# Shaping a minibinder for a NUDIX domain protein

An arginine on a loop, with a proline and a second arginine right behind it, is the landmark of this site on a NUDIX domain protein from Rhodobacterales.

The target reads: MEFSGAKLALFIGDDLLVVQRDDKAEIPYPGHWDLMGGGREGEEKPEDCALREAWEEVGLKIPEGDICWSRSYSRPRGLVWFFVTRQPPELVKQIKLGDEGQCWSLMAPEDYCGHELAVPHLAQRLQDYLDEAGTA

The starting binder, 71 residues long, reads: QRFAGMSKEERAAYLNFLRERYAPELAGLSNDERVAAAERAKASGDTDLFNYFMIIEGDSPDDYEEVFENQ

Predicted starting complex, target first:
Amino acid sequence: MEFSGAKLALFIGDDLLVVQRDDKAEIPYPGHWDLMGGGREGEEKPEDCALREAWEEVGLKIPEGDICWSRSYSRPRGLVWFFVTRQPPELVKQIKLGDEGQCWSLMAPEDYCGHELAVPHLAQRLQDYLDEAGTA
Amino acid sequence: QRFAGMSKEERAAYLNFLRERYAPELAGLSNDERVAAAERAKASGDTDLFNYFMIIEGDSPDDYEEVFENQ
């Protein structure tokens, strides 16, 4: 099954980097806290999709070797990937918000998973990671 | 598909209709249940329900404009 998109849960230190979606009524999840990621472009592989989006959205160049967890999910639009990377706290100094989204924030992962404005399926996938990492 | 050429106002009204019509009824479905429901909606020609899953619950929400422009 071909993949349609990828997301990256990017931890800076202990906190999750999140980007707030535009507050426009004509898009889904307006004003919600989103993760890095988006739709597949060309023939890129899933990791390249997630890492390209991180560069475009927040100006962070993350090595593929720093991905520490991956999982695919079957969704109505096709297969999607969810990746995790953990980066040192000083990476925060390199964040440069792109043209998409309203702002960025650092959020404790448990706060994201319970946040009223978290994108619900991303909150669940983050919880899947936390549950698995908690047992490792 | 009918969504090509929609104005921003028309898109916003349609998304609001989909959310109000389906979000409460479908809250709590598992991932597998959502995939199966979308497949049934496609097979039965329930276009609005299928669009709910493809647009409102799209796993790459930033791509919804491509769905409107390419359909």

Every structure and binding effect here comes from computation, not measurement. Each design is made from the running best and compared with it, and its swaps carry forward only if it does better. Swapped residues are always the binder's.

## Helices facing the target's Glu26 and Arg75 loops

Should we expect glycine in place of Arg11, arginine in place of Leu15 and glutamine in place of Arg19 to change binding? Yes, for the worse, the prediction says. Leu15 normally lies against the target's Glu26, Ile27 and Pro28, a partly greasy patch that may not welcome a charge. This design finds no reliable placement, so its contacts are unknown.

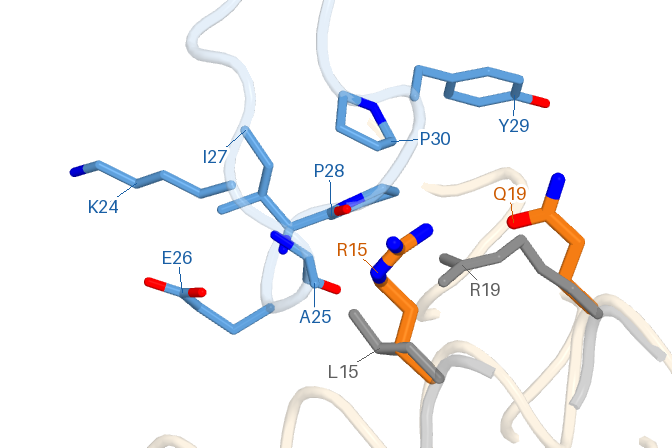
Arginine in place of Leu15 and glutamine in place of Arg19, overlaid on the earlier pose near target Glu26 to Pro28, with old side chains gray, new ones orange and target residues blue. The close-ups each come from a single predicted structure, whose polar contacts are dashed; only those that persist from model to model count as bonds in the text.

How does the bound state respond to glycine in place of Arg19, arginine in place of Tyr64 and aspartate in place of Glu65? It is predicted to be about as stable. Tyr64 hydrogen-bonds to the target's Glu26 backbone and covers Ile27 and Pro28, which arginine only grazes. The binder shifts, however, and its Asn31 gains hydrogen bonds to target Gln124 and Asp128, perhaps compensating.

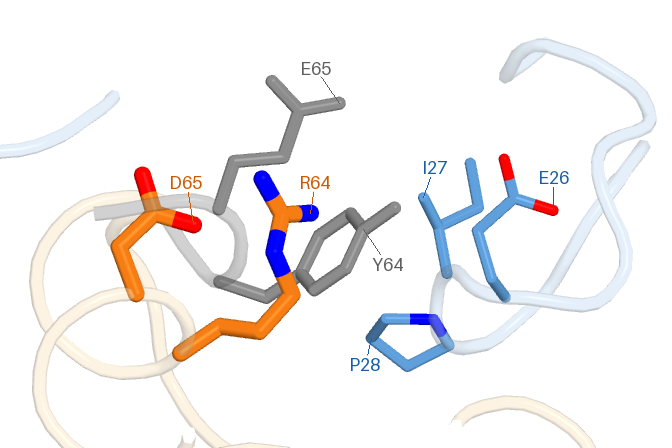
Arginine in place of Tyr64 and aspartate in place of Glu65, with target Glu26, Ile27 and Pro28.

With aspartate in place of Asn31 and methionine in place of Ile56, does binding suffer? No, predicted binding improves, and this becomes the running best. Met56 keeps the backbone hydrogen bond to target Tyr29 and adds packing against Pro28. Asp31 gives up a hydrogen bond to target Arg75, though its negative charge may suit that neighbourhood. Either swap could be responsible.

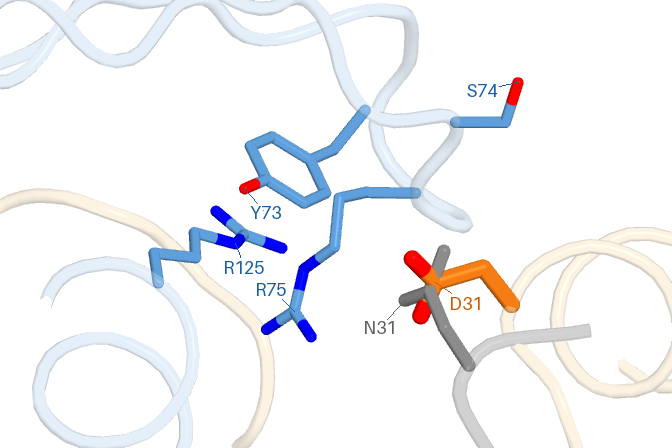
Aspartate in place of Asn31, with target Tyr73, Ser74, Arg75 and Arg125.

## Along the target's Arg75, Pro76 and Arg77

Which way does binding move with proline in place of Leu15, tyrosine in place of Arg34, glutamine in place of Glu57 and threonine in place of Ser60? Downward, in the model. The binder shifts, and Tyr34 and Gln57 both settle against target Arg75. But Pro15 leaves the target's Glu26 loop and Thr60 leaves its Gly38. Proline, lacking a backbone amide hydrogen, may also distort helix 1.

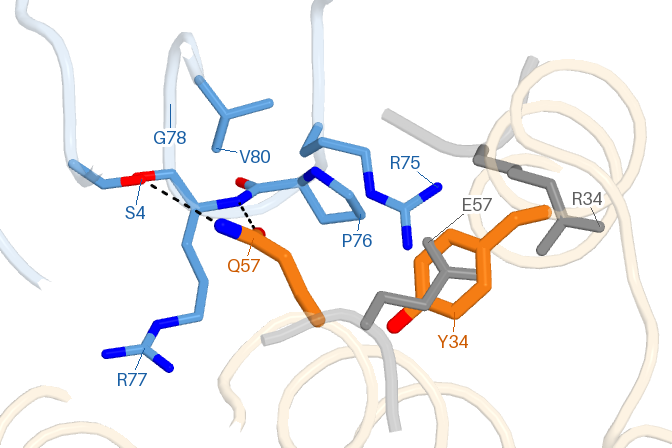
Glutamine in place of Glu57 and tyrosine in place of Arg34, with target Ser4 and Arg75 to Arg77.

Do leucine in place of Glu57 and alanine in place of Asp62 leave binding intact, or change it? They leave predicted binding about intact. Leu57 retains the backbone hydrogen bond to target Arg75 and adds packing on Arg75 and Pro76, while position 62 makes no lasting contact either way. The binder's Ala38 and Phe53 come off that proline, possibly cancelling any gain.

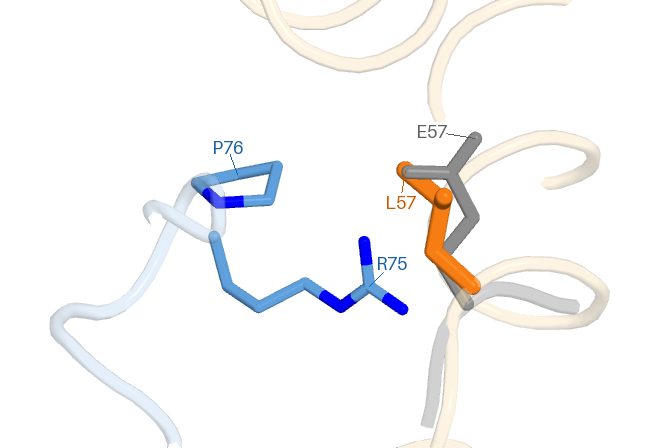
Leucine in place of Glu57, with target Arg75 and Pro76.

What happens to the bound state with lysine in place of Arg34, tyrosine in place of Phe53 and glutamate in place of Met54? It is predicted to be destabilised, and no dependable pose emerges. Phe53 and Met54 ordinarily rest on target Pro76, with Met54 also reaching Arg77. More polar groups probably make poorer partners for a proline ring.

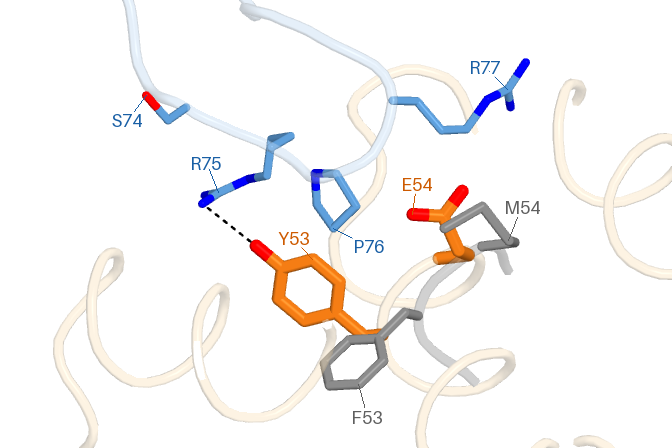
Glutamate in place of Met54 and tyrosine in place of Phe53, with target Ser74 to Arg77.

Would binding suffer with leucine in place of Glu57, serine in place of Gly58 and tryptophan in place of Phe68? No, computed binding improves greatly, giving a new running best. Where glycine only brushes target His121, Ser58 makes a backbone hydrogen bond. Leu57 keeps its bond to target Arg75, and Trp68 just reaches Glu26. Since Leu57 brings no gain in its earlier pairing, serine is a plausible contributor, though it is never tested alone.

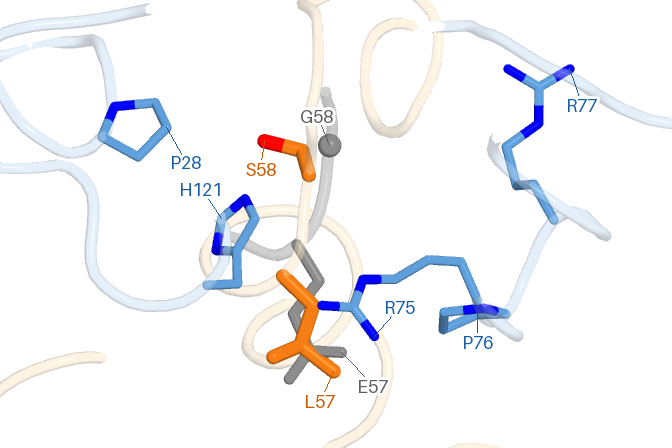
Leucine in place of Glu57 and serine in place of Gly58, with target Arg75, Arg77 and His121.

## Around the target's Ile27, Pro28 and Tyr29

Where does binding go with glutamate in place of Leu15, isoleucine in place of Phe50, arginine in place of Met56 and methionine in place of Leu57? Steeply downward, by prediction. In the running best, Leu15 touches target Ile27 and Met56 lies against Tyr29. Charges at these hydrophobic contacts are a likely cost, but the new pose is too uncertain to confirm it.

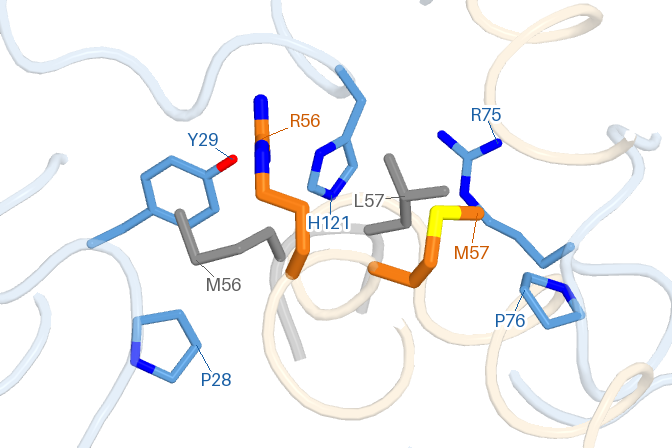
Arginine in place of Met56 and methionine in place of Leu57, overlaid on the earlier pose with target Pro28, Tyr29 and Arg75.

Should we expect a change from leucine in place of Lys8, isoleucine in place of Leu15, asparagine in place of Asp63 and lysine in place of Tyr64? Yes, modelled binding is far worse, with no trustworthy pose. Lys8, Leu15 and Tyr64 normally meet target Glu26, Ile27 and Pro28 respectively, so the hold on that whole stretch may loosen at once.

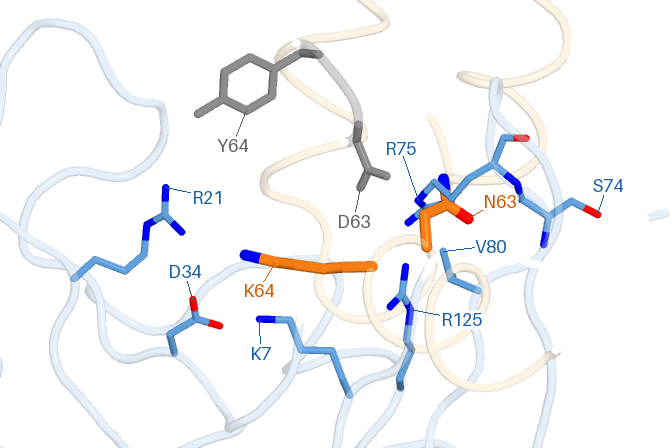
Lysine in place of Tyr64 and asparagine in place of Asp63, overlaid on the earlier pose with target Lys7, Arg21, Asp34 and Arg75.

How would you describe the bound state with isoleucine in place of Leu15 and histidine in place of Tyr64? Strongly destabilised, according to the prediction. Ile15 still meets target Ile27 and His64 still meets Pro28, so these contacts explain little. Isoleucine branches close to the backbone and suits helices less than leucine does. With arginine tolerated at position 64 earlier, suspicion leans towards Ile15.

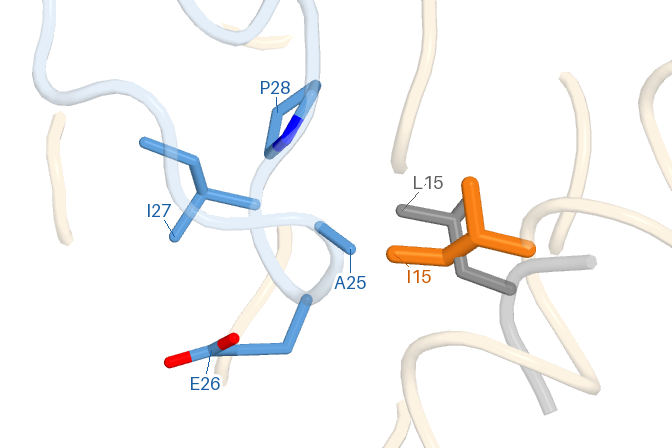
Isoleucine in place of Leu15, with target Ala25 to Pro28.

## The binder's first helix and its Asp59 loop

Does binding suffer with arginine in place of Lys8, tyrosine in place of Met54, glutamate in place of Leu57 and tyrosine in place of Asp59? Yes, predicted binding suffers badly. Asp59 hydrogen-bonds with target Lys7 and His121 and forms a salt bridge with Arg125, whereas tyrosine offers only packing. The binder shifts, and its Ser58 loses the bond to target His121. A new salt bridge from Glu57 to target Arg75 apparently cannot make up the difference.

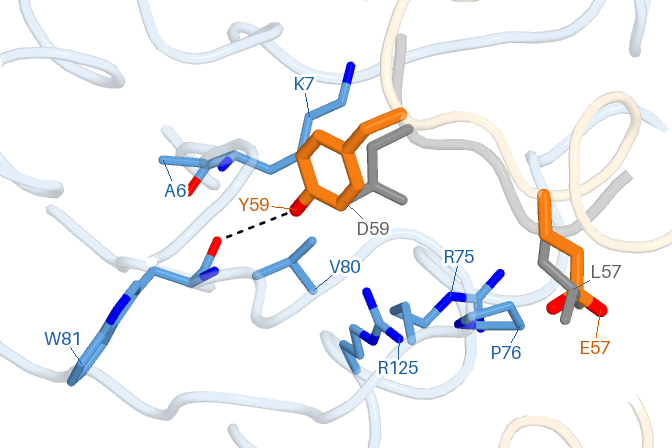
Tyrosine in place of Asp59 and glutamate in place of Leu57, with target Lys7, Arg75, Val80 and Arg125.

Which direction does binding take with proline in place of Lys8, alanine in place of Asn16 and arginine in place of Glu20? Sharply downward, as computed. Pro8 still touches target Glu26, and the other two positions have no steady partner before or after. The contacts offer no explanation, but proline may disturb helix 1.

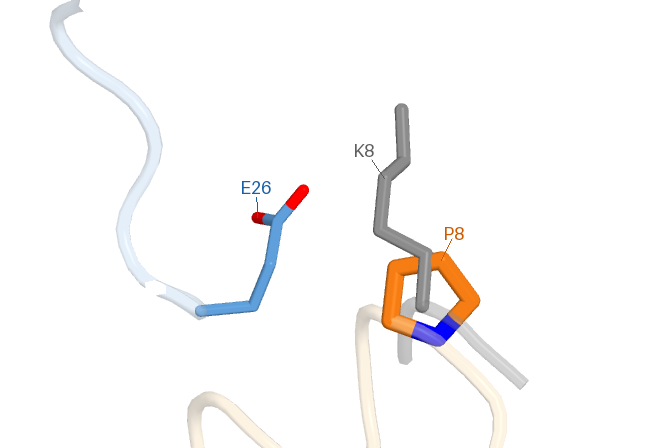
Proline in place of Lys8, with target Glu26.

Is binding left intact or changed by lysine in place of Ala4, alanine in place of both Asn16 and Asp62, and arginine in place of Glu69? Changed for the better, in the prediction, so this becomes the running best. Ala62 keeps the backbone hydrogen bond to target Arg77, and the other swapped positions make no lasting contact. The binder's Leu57 gains packing on target Arg75. The benefit may be indirect, perhaps through the binder's less negative charge.

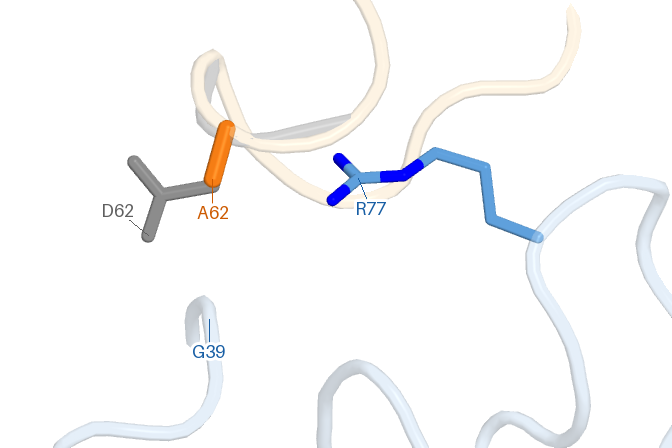
Alanine in place of Asp62, with target Gly39 and Arg77.

What do leucine in place of Phe3 and proline in place of Lys8 do to the bound state? They are predicted to destabilise it severely. Position 3 stays clear of the target, and Pro8 keeps contact with target Glu26. Farther away, the binder's Ser58 loses its bond to target His121 and its Phe50 leaves target Pro76, suggesting a disturbance that spreads.

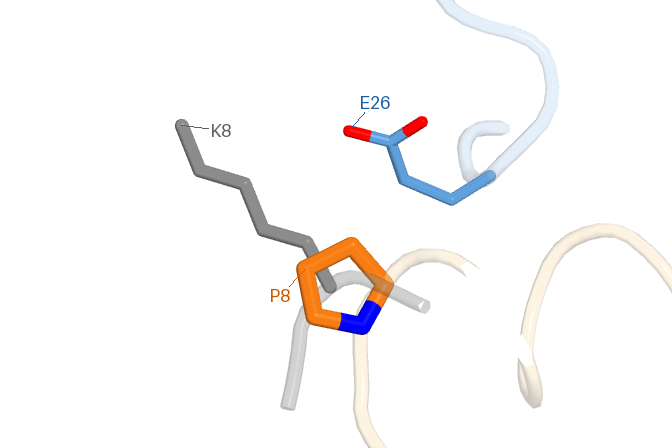
Proline in place of Lys8, beside target Glu26.

If we put proline in place of Lys8, tyrosine in place of Thr47 and glutamine in place of Asn70, does binding suffer? Yes, heavily, in the model. Of these positions, only 8 touches the target, still at Glu26, yet the binder's Ala62 loses its bond to target Arg77. Pro8 now accompanies a large predicted loss with three different sets of partners, making it the likely cause.

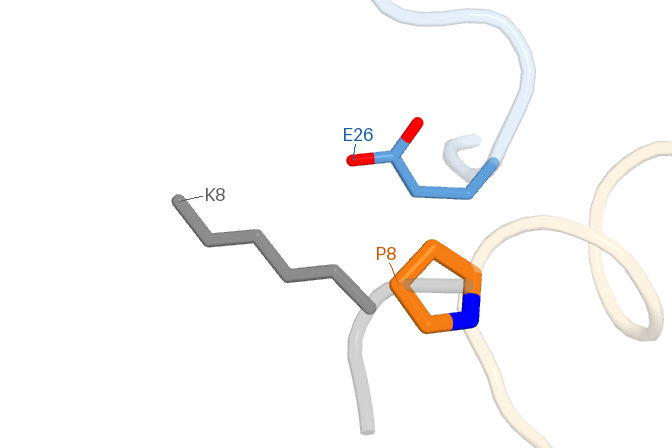
Target Glu26 and proline in place of the binder's Lys8.

Which way does binding go with proline in place of Arg19, valine in place of Ala38 and leucine in place of Ser58? Far downward, by prediction, with no convincing pose. Arg19 and Ala38 only skim the target, while Ser58 makes the backbone bond to target His121. Leucine may crowd that loop, and proline may break helix 1.

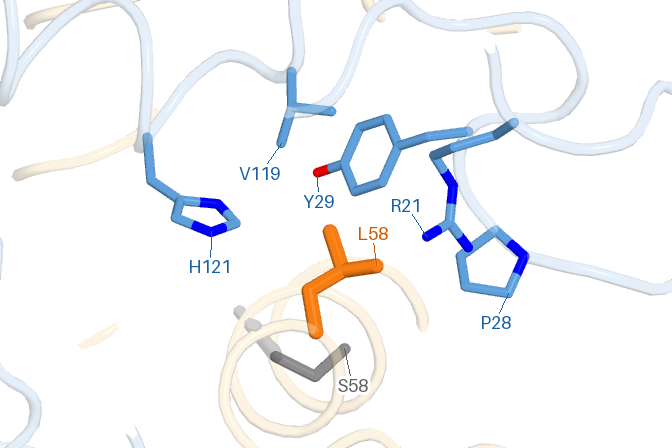
Leucine in place of Ser58, with target Tyr29, Val119 and His121.

## The whole interface

The best design overall is the one that adds Lys4, Ala16, Ala62 and Arg69 to the retained Asp31, Met56, Leu57, Ser58 and Trp68. It is predicted to bind far better than the start, with a confidently modelled interface.

Its sequence reads: QRFKGMSKEERAAYLAFLRERYAPELAGLSDDERVAAAERAKASGDTDLFNYFMIMLSDSPADYEEVWRNQ

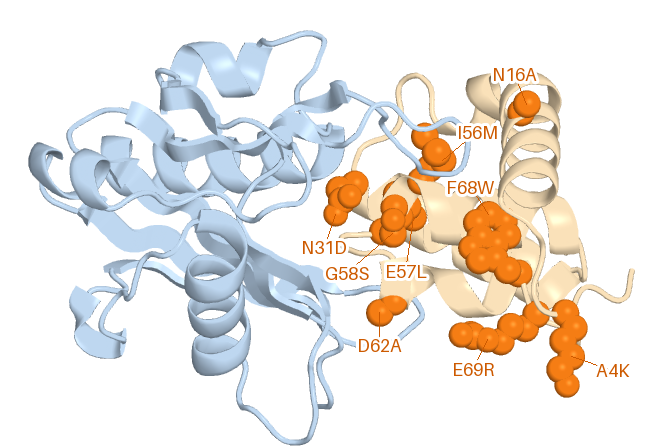
The final complex, with the target pale blue, the binder pale orange and side chains that differ from the start as orange spheres.

So what does this target want? Because swaps always come in groups, preferences at single positions are inferences. At the centre, the predictions favor small polar residues in the binder's loop: Ser58 by target His121, Ser60 by target Gly38 and Gly39, and an acidic Asp59 among target Lys7, His121 and Arg125.

Against the target's Arg75 loop, they favor hydrophobic Phe50, Met54 and Leu57, a salt bridge from Asp31, and a backbone hydrogen bond from position 62, where alanine suffices. Against the target's Ala25 to Tyr29 stretch, they favor keeping Lys8 beside Glu26, with nonpolar or aromatic packing from Ala12, Leu15, Ile55, Met56 and Tyr64.

The predictions disfavor designs with proline in helix 1, charge at binder positions 15, 54 or 56, or bulk at 58 or 59. Even isoleucine in place of Leu15, mild as it looks, appears only in designs expected to bind far worse.